Swapping residues in an antibody against an archaeal ribosomal protein domain

The target is an eL8/eL30/eS12/Gadd45 domain-containing protein from unclassified Candidatus Altiarchaeales, possibly just one domain of it: MKKLTKNLDIMLKTGEALMGSNSVMKRLLTGKAKLVLFTENCPDDIKERVVYYSRLAKTPCHEIKASSLELGSMCKTQYPVSVMAIINQGDSEITELFK

The starting binder is an antibody Fv: VH: QVQLQQSGPGLVKPSGTLSLTCAVSGASIDEYNDESWVRQSPGRGLEWIGGITGLGKTYYSPSLKSRVTMSVDQPKNQFSLHLTSVTAADTAVYYCARGEVGNFYWGQGTLVTVSS VL: DIQLTQSPSSLSVSVGDRVTITCRASQAIDLFLAWYQQKPGKAPKLLLYAVDTLQSGVPSRFSGSGSGTDFTLTISSLQPEDFATYYCQHYFRKLFFGGGTKVEIK

Structure prediction before any mutation:
């Protein structure tokens, strides 16, 4: 949790991410992402689609032990975030946390 | 460049078994992509028959499930369709297809005629 | 299972016309919606994927739009080579196809 929060902060300052299921799915279908994260409370239908399309796009996809409110807070958004994609990790080590 | 090459007989006797094979080049049959068979009767639209993953998990059209078997030969990078108890209604052009994110690849098509 | 309903089933049009073809899904679908062109004796050719993304080599007169259950393919100015049958497709484990729209010369 603390390592994830630190790496997200660095990634958002020096890298690029997409937040929200629609933005993440569009990116998976048309481009490349480095990593997809979804929360423990991500709705089942969204989780199923995100996992399936991440597999087709050959993009690593992981559940994090956080709620959508917690992930939104870590990313300093004014809304819950159930799904996010890391496009460019920047100076963070966020991709290493899941390997 | 991904290419799909179909092979198999174009004439099958009624009550016999339709058997087709699709060879994939330029990509591996693996756990990430699904391989499919689709057919098209003259004057009709495209009909999905079934799909198979590189790990051998199959998904069949409900209307054909009782007569369809698909398999993967990973060493040869090929996947196959078997449709049993064929009738004239099974006469169609059969396509293999590979779904990737951002693209679909199609075989050249094989006209299979069910006739005595 | 998802049903895709295309309309119209056929069109009689002239070169230069703007053509609009619709595809309606029986339930909301994600962005994996593709459009294909098929000419007699040929395999289907992918035109657009992800609703509005043009496949490489496809002319810019083809465009797509839509969300949820309603999707469209537009040909801004029909060319002689565009007379064909067009299909929409959704892919999520299974392949779901529309019934096709035949675009014919008037």
């Amino acid at each position: 949790m603390k390592k994830l929060t630190k790496n997200l902060d660095i990634m958002l300052k020096t890298g690029e991410a997409l937040m929200g299921s629609n933005s993440v799915m569009k990116r998976l279908l048309t481009g490349k992402a480095k990593l997809v994260l979804f929360t423990e409370n991500c709705p089942d239908d969204i989780k199923e689609r995100v996992v399936y399309y991440s597999r087709l796009a050959k993009t690593p996809c992981h559940e994090i032990k956080a709620s959508s409110l917690e992930l939104g807070s870590m990313c300093k958004t004014q809304y819950p975030v159930s799904v996010m994609a890391i496009i460019n990790q920047g100076d963070s080590e966020i991709t290493e946390l899941f390997k | 460049q991904v290419q799909l090459q179909q092979s198999g007989p174009g004439l099958v006797k009624p009550s016999g078994t339709l058997s087709l094979t699709c060879a994939v080049s330029g990509a591996s049959i693996d756990e990430y992509n699904d391989e499919s068979w689709v057919r098209q009767s003259p004057g009709r639209g495209l009909e999905w028959i079934g799909g198979i993953t590189g790990l051998g998990k199959t998904y069949y059209s409900p209307s054909l499930k009782s007569r369809v078997t698909m398999s993967v030969d990973q060493p040869k990078n090929q996947f196959s369709l078997h449709l049993t108890s064929v009738t004239a209604a099974d006469t169609a052009v059969y396509y293999c297809a590979r779904g990737e994110v951002g693209n679909f690849y199609w075989g050249q098509g094989t006209l299979v005629t069910v006739s005595s | 299972d998802i049903q895709l309903t295309q309309s119209p089933s056929s069109l009689s049009v002239s070169v230069g016309d703007r053509v609009t073809i619709t595809c309606r899904a029986s339930q909301a679908i994600d962005l994996f919606l593709a459009w294909y062109q098929q000419k007699p004796g040929k395999a289907p050719k992918l035109l657009l994927y992800a609703v509005d993304t043009l496949q490489s080599g496809v002319p810019s007169r083809f465009s797509g739009s839509g969300s949820g259950t309603d999707f469209t393919l537009t040909i801004s100015s029909l060319q002689p080579e565009d007379f064909a049958t067009y299909y929409c497709q959704h892919y999520f484990r299974k392949l779901f196809f529309g019934g096709g729209t035949k675009v014919e010369i008037k």

The site is mostly helical. One stretch of the target presents N22, M25, K26, L28 and L29, and another presents E48, R49, Y52, Y53, R55, L56 and A57, with G31 and K58 in adjoining loops. The heavy chain starts out mainly around R55 and L56, while the light chain reaches from K26 across to E48 and Y52.

Every structure and binding outcome here is a computer prediction, with nothing measured at the bench. Each mutant is built on the baseline, the best design so far, and compared with it. Binder residues are marked heavy-chain or light-chain and numbered sequentially along each chain, not by an antibody scheme. Unmarked residues are the target's.

We begin with heavy-chain Y32->D and V101->I. The tyrosine, in CDR-H1, rests against R55 and K58 and makes a backbone hydrogen bond to R55. The valine, in CDR-H3, touches L29, L56 and A57. The pair is not predicted to move binding, so the baseline stays. The aspartate trades the backbone bond for a salt bridge to K58, and the longer isoleucine also reaches L28. Gains and losses may simply cancel.

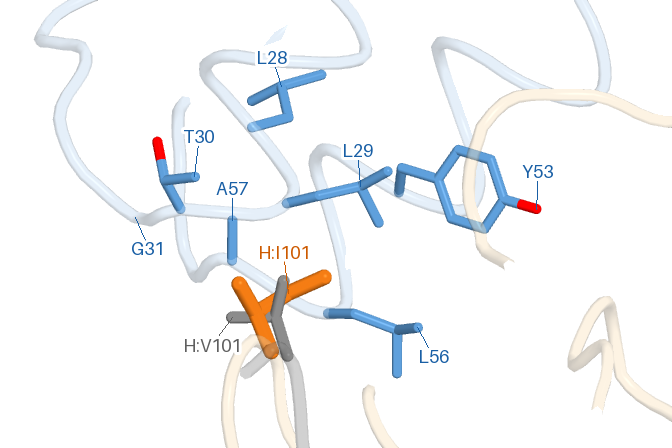
Heavy-chain V101->I near L28, L29, L56 and A57, with the old side chain gray, the new one orange and target residues blue. Each close-up shows one of several predicted models, with close polar atoms joined by dashes; the text follows the consensus of the predictions, so the two can differ.

The next mutant combines heavy-chain N103->S, at a position with no lasting target contact, and light-chain Y91->F. That CDR-L3 tyrosine hydrogen bonds to Y52, leans on L56 and uses its backbone to bond with Y53. With these swaps, the binder is predicted to be about as strong as the baseline, and neither is kept. The serine stays clear of the target. Phenylalanine lies against Y52 and L56 and keeps the backbone bond, which suggests the hydroxyl is dispensable.

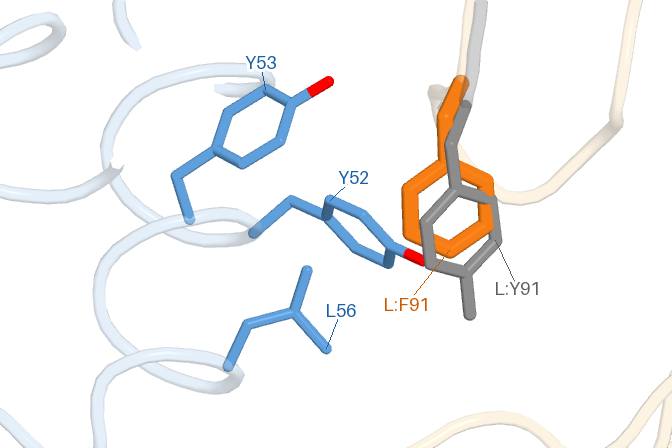
Light-chain Y91->F beside Y52, Y53 and L56.

Now take light-chain L31->F and R93->S. The CDR-L1 leucine touches K26. The CDR-L3 arginine forms a salt bridge with E48, lies against Y52 and bonds to it through the backbone. This mutant ranks far below the baseline for predicted binding and is dropped. Its placement on the target is too uncertain to read contacts from. Serine has neither arginine's charge nor its reach, a plausible cost, though the phenylalanine may contribute.

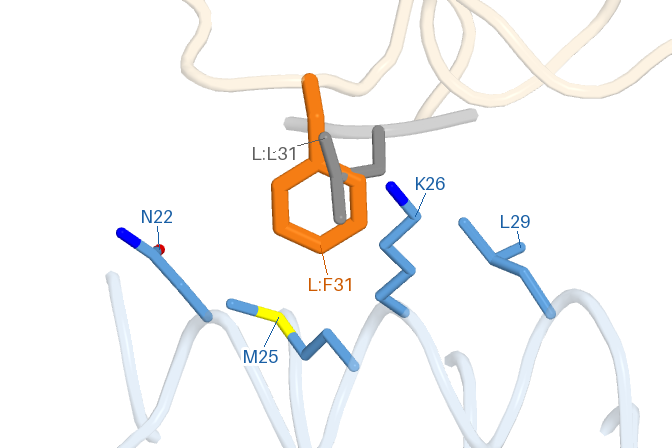
Light-chain L31->F with N22, M25, K26 and L29.

Heavy-chain V101->Y comes with light-chain R93->D, changing the valine on L29, L56 and A57 and the arginine paired with E48. Together they are expected to lower affinity sharply, and the baseline stands. No reliable docking emerges. Aspartate would put a negative charge near E48, and tyrosine might crowd the valine's spot. Both mutants lacking this arginine fare badly, which hints that it matters without isolating it.

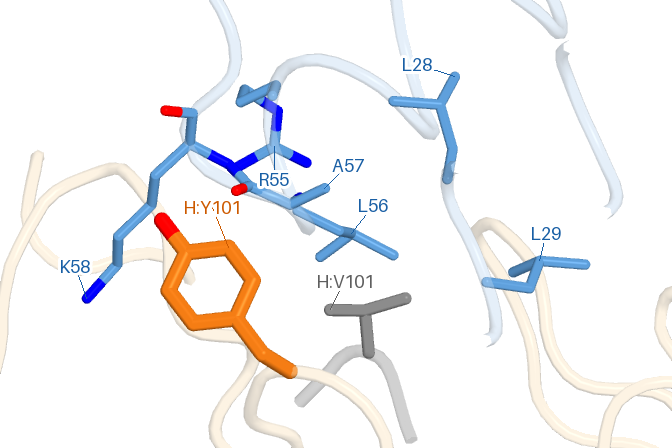
Heavy-chain V101->Y, laid onto the baseline's pose, near L29, L56, A57 and K58.

Heavy-chain Y32->I and G102->L replace the tyrosine against R55 and K58 and a CDR-H3 glycine that only grazes L29. The combination is predicted to impair binding severely and is set aside. The model cannot settle on a binding arrangement, so contacts offer no explanation. Either swap could be responsible, or the two may suit each other poorly in this setting.

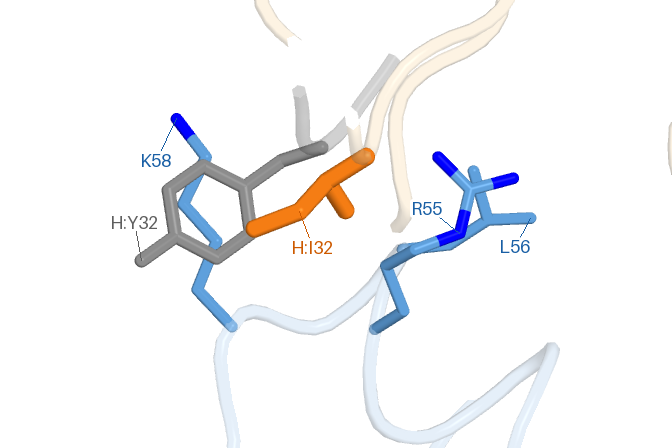
Heavy-chain Y32->I, laid onto the baseline's pose, beside R55, L56 and K58.

Next come heavy-chain D30->Y and light-chain L31->T. The CDR-H1 aspartate just brushes K58, and the leucine sits against K26. Carrying both, the binder is predicted to be weaker than the baseline, which stays. Again there is no trustworthy picture of the complex. Removing a negative charge near K58 could hurt, as could putting a shorter, more polar side chain beside K26.

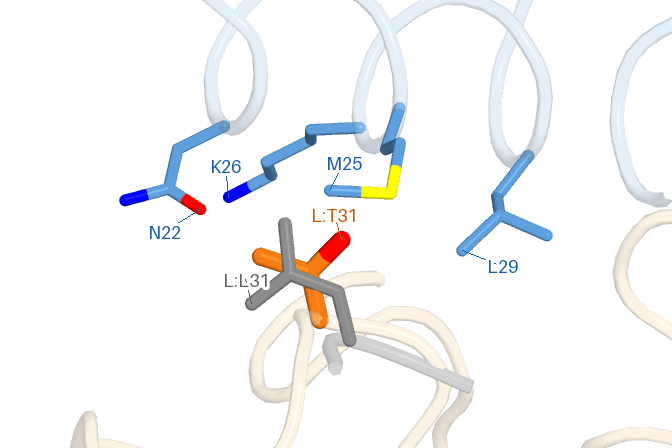
Light-chain L31->T with N22, M25, K26 and L29.

Light-chain D30->Y and F92->E change two well-connected residues. The CDR-L1 aspartate touches M25, makes a salt bridge with R49 and hydrogen bonds to Y53. The CDR-L3 phenylalanine nestles among E48, R49, Y52 and Y53. Against the baseline, this mutant ranks much lower for computed binding and is discarded. Its position on the target is unresolved, but likely costs include losing the partner for R49 and replacing a well-packed ring with an acid next to E48.

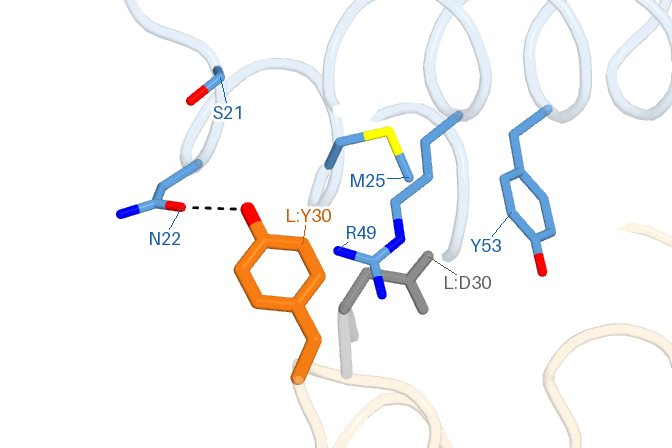
Light-chain D30->Y near M25, R49 and Y53.

Light-chain Y49->P alters a framework tyrosine resting on T30, and light-chain Y91->L alters the one that engages Y52, Y53 and L56. The swaps are expected to raise affinity, and this mutant becomes the baseline. The proline has no steady hold on the target, while the leucine touches Y52 and retains the backbone bond to Y53. Light-chain F32 picks up M25, but light-chain D30 loses its salt bridge to R49. These contacts do not readily explain the gain.

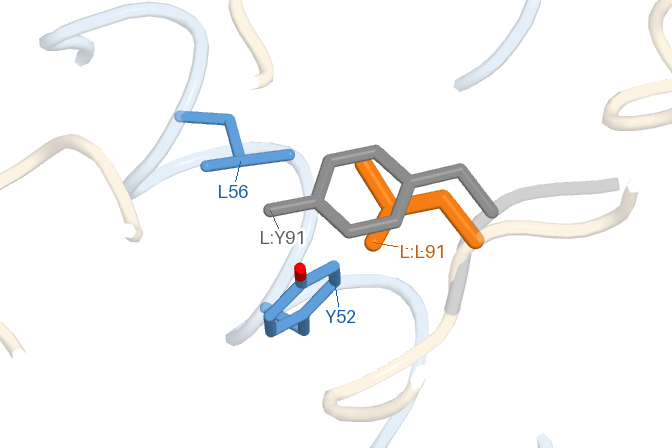
Light-chain Y91->L beside Y52 and L56.

Heavy-chain T53->V and V101->S follow. The CDR-H2 threonine skims R55, and the CDR-H3 valine now touches L29 and A57. Predicted binding improves, so both swaps go into the baseline. The new valine is only lightly in touch with Y52 and R55. The serine sits against L56 and A57 and hydrogen bonds to the backbone of L28. Heavy-chain D34 also settles against Y52, while heavy-chain D30 loses a salt bridge to K58. Satisfying a backbone group at a helix end may help, though serine cannot take sole credit.

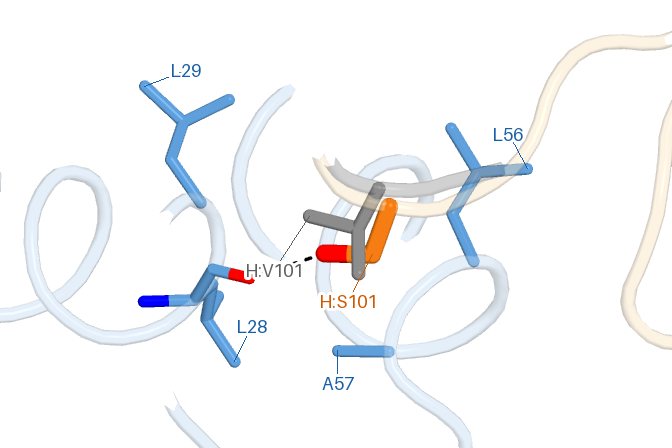
Heavy-chain V101->S among L28, L29, L56 and A57.

Heavy-chain G54->Y and light-chain A28->E enlarge small residues at the rim, in CDR-H2 and CDR-L1, which make only glancing contact with R55 and R49, respectively. The resulting binder is predicted to be much weaker, and the baseline is unchanged. The glutamate still hardly reaches R49. The tyrosine does press against R55, but that arginine loses its salt bridge to heavy-chain D34 and its hydrogen bond to the backbone of heavy-chain E31. The ring probably disturbs polar contacts worth more than the packing it adds.

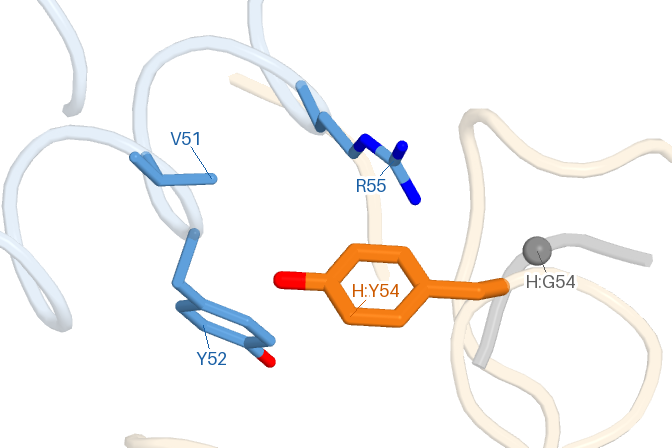
Heavy-chain G54->Y with V51, Y52 and R55.

Next are heavy-chain G99->I, at a CDR-H3 glycine that grazes L56, and light-chain L91->F, at the leucine that touches Y52 and bonds to Y53. This mutant ranks above the baseline for predicted binding and replaces it. The isoleucine remains marginal, while the phenylalanine spreads across L29, Y52, Y53 and L56 and keeps the backbone bond. Heavy-chain S101 gains a backbone bond with L56, though light-chain L31 leaves K26. Fuller hydrophobic packing is a reasonable explanation, but the isoleucine might also help by shaping its loop.

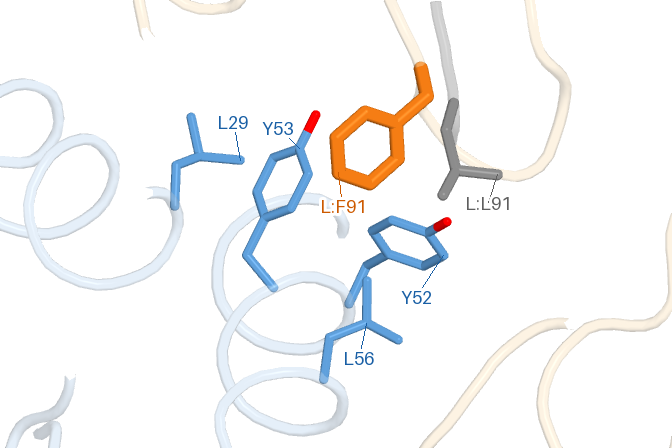
Light-chain L91->F against L29, Y52, Y53 and L56.

Heavy-chain Y32->F removes a hydroxyl from the ring against R55 and K58, and light-chain F91->Y adds one to the ring on L29, Y52, Y53 and L56. Affinity is expected to stay about the same, so neither is adopted. The heavy-chain ring keeps its partners, and the light-chain ring keeps all but L29. Nearby contacts shuffle, but neither hydroxyl appears to matter much.

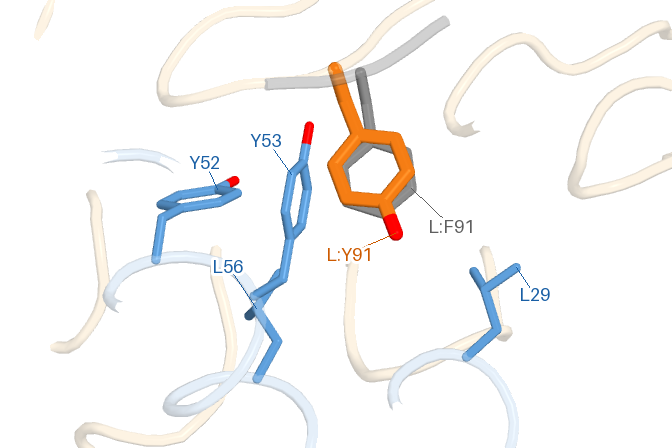
Light-chain F91->Y with L29, Y52, Y53 and L56.

Light-chain L31->Y and T53->L change a leucine that now touches N22 and a CDR-L2 threonine resting on T30. They make no real difference to predicted binding, and the baseline holds. The tyrosine reaches K26 and L29, and the new leucine covers L29 and T30. Light-chain D30 regains its salt bridge with R49, but light-chain D52 loses its own with K26, so this looks like an even trade. An aromatic ring can evidently fit at light-chain 31, pointing more suspicion at the arginine's removal in the earlier mutant with phenylalanine here.

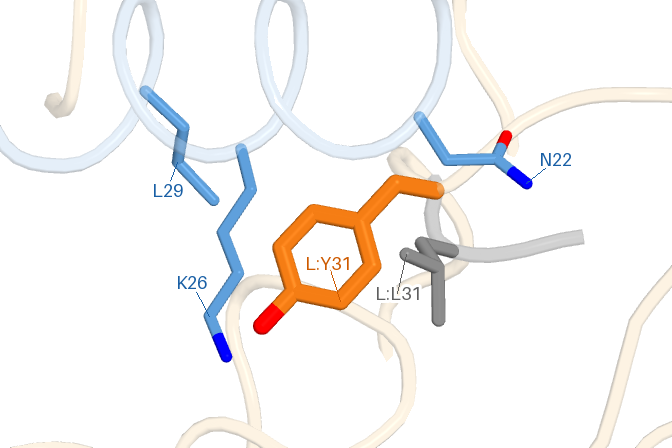
Light-chain L31->Y near N22, K26 and L29.

Heavy-chain Y32->P accompanies light-chain F32->Y. The old tyrosine lies along R55 and K58, and the CDR-L1 phenylalanine touches M25, L29 and R49. With this pair, the binder is predicted to be weaker than the baseline, so it is not kept. Proline touches R55 and makes a backbone bond to it but leaves K58. Heavy-chain E31 gives up its backbone bond to R55 and pairs with K58 instead. The new tyrosine keeps the old contacts and adds Y53. Proline may be reshaping CDR-H1, or the added hydroxyl may sit poorly among hydrophobic neighbors.

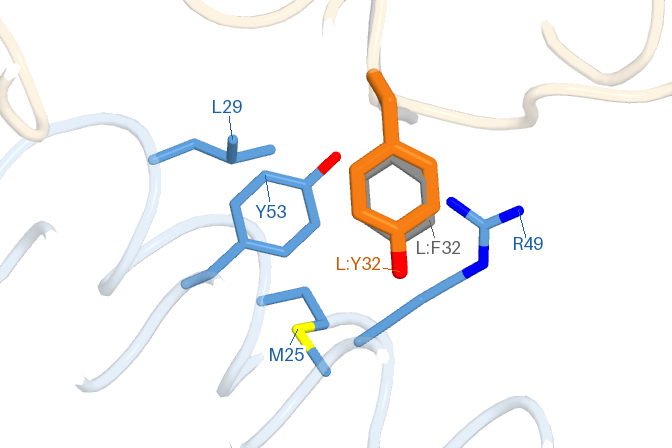
Light-chain F32->Y among M25, L29, R49 and Y53.

Heavy-chain S101->M and G102->L change neighbors in CDR-H3. The serine hydrogen bonds to the backbones of L28, G31 and L56 and touches L56 and A57, while the glycine makes a backbone bond with L29. This mutant ranks higher for predicted binding and becomes the baseline. Methionine keeps the backbone bond with L56 and lies along A57 and K58. Leucine fits among L28, L29, Y53, L56 and A57. Heavy-chain I99 now rests on L56, and light-chain D30 pairs with R49 again. Burying this hydrophobic patch probably outweighs the lost hydrogen bonds. The same leucine appeared in a much poorer mutant earlier, so its partner swap or the surrounding residues seem to matter.

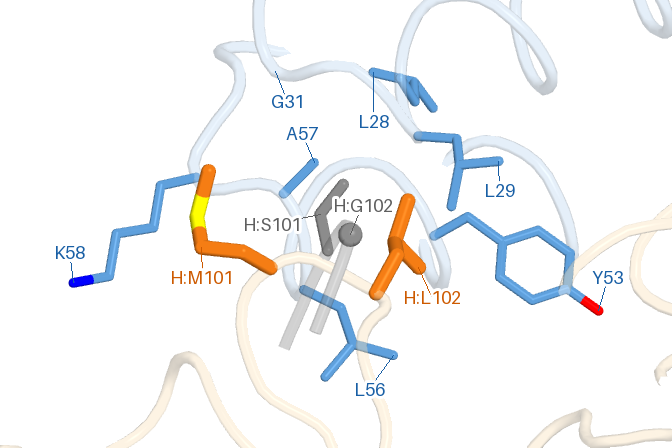
Heavy-chain S101->M and G102->L with L28, L29, Y53, L56, A57 and K58.

That mutant is the best overall, with a confidently modelled interface and far better predicted binding than the start. Its net changes are heavy-chain T53->V, G99->I, V101->M and G102->L, plus light-chain Y49->P and Y91->F.

The final sequence is: VH: QVQLQQSGPGLVKPSGTLSLTCAVSGASIDEYNDESWVRQSPGRGLEWIGGIVGLGKTYYSPSLKSRVTMSVDQPKNQFSLHLTSVTAADTAVYYCARIEMLNFYWGQGTLVTVSS VL: DIQLTQSPSSLSVSVGDRVTITCRASQAIDLFLAWYQQKPGKAPKLLLPAVDTLQSGVPSRFSGSGSGTDFTLTISSLQPEDFATYYCQHFFRKLFFGGGTKVEIK

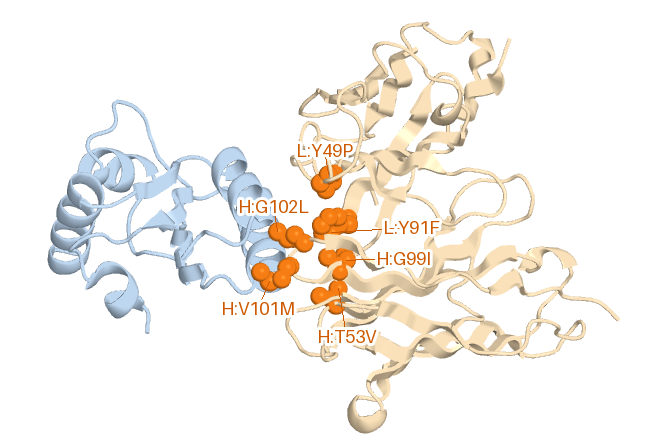
The final complex, with the target pale blue, the binder pale orange and side chains that differ from the start as orange spheres.

So what does this target want? The predictions favor a hydrophobic center on L28, L29, Y53, L56 and A57, covered by leucine at heavy-chain 102 and flanked by isoleucine at 99 and methionine at 101. They favor aromatic rings at light-chain 32, 91 and 92 along M25, Y52 and Y53, with phenylalanine or tyrosine about equally suitable at 91.

Around that center, they favor matched charges: heavy-chain D34 with R55, light-chain R93 with E48 and, less consistently, light-chain D30 with R49 and D52 with K26. They argue against bulk at heavy-chain 54, removing the arginine at light-chain 93, replacing light-chain D30 and F92 together, and proline or isoleucine at heavy-chain 32. Every swap was tried with a partner, so these preferences remain inferences about individual positions.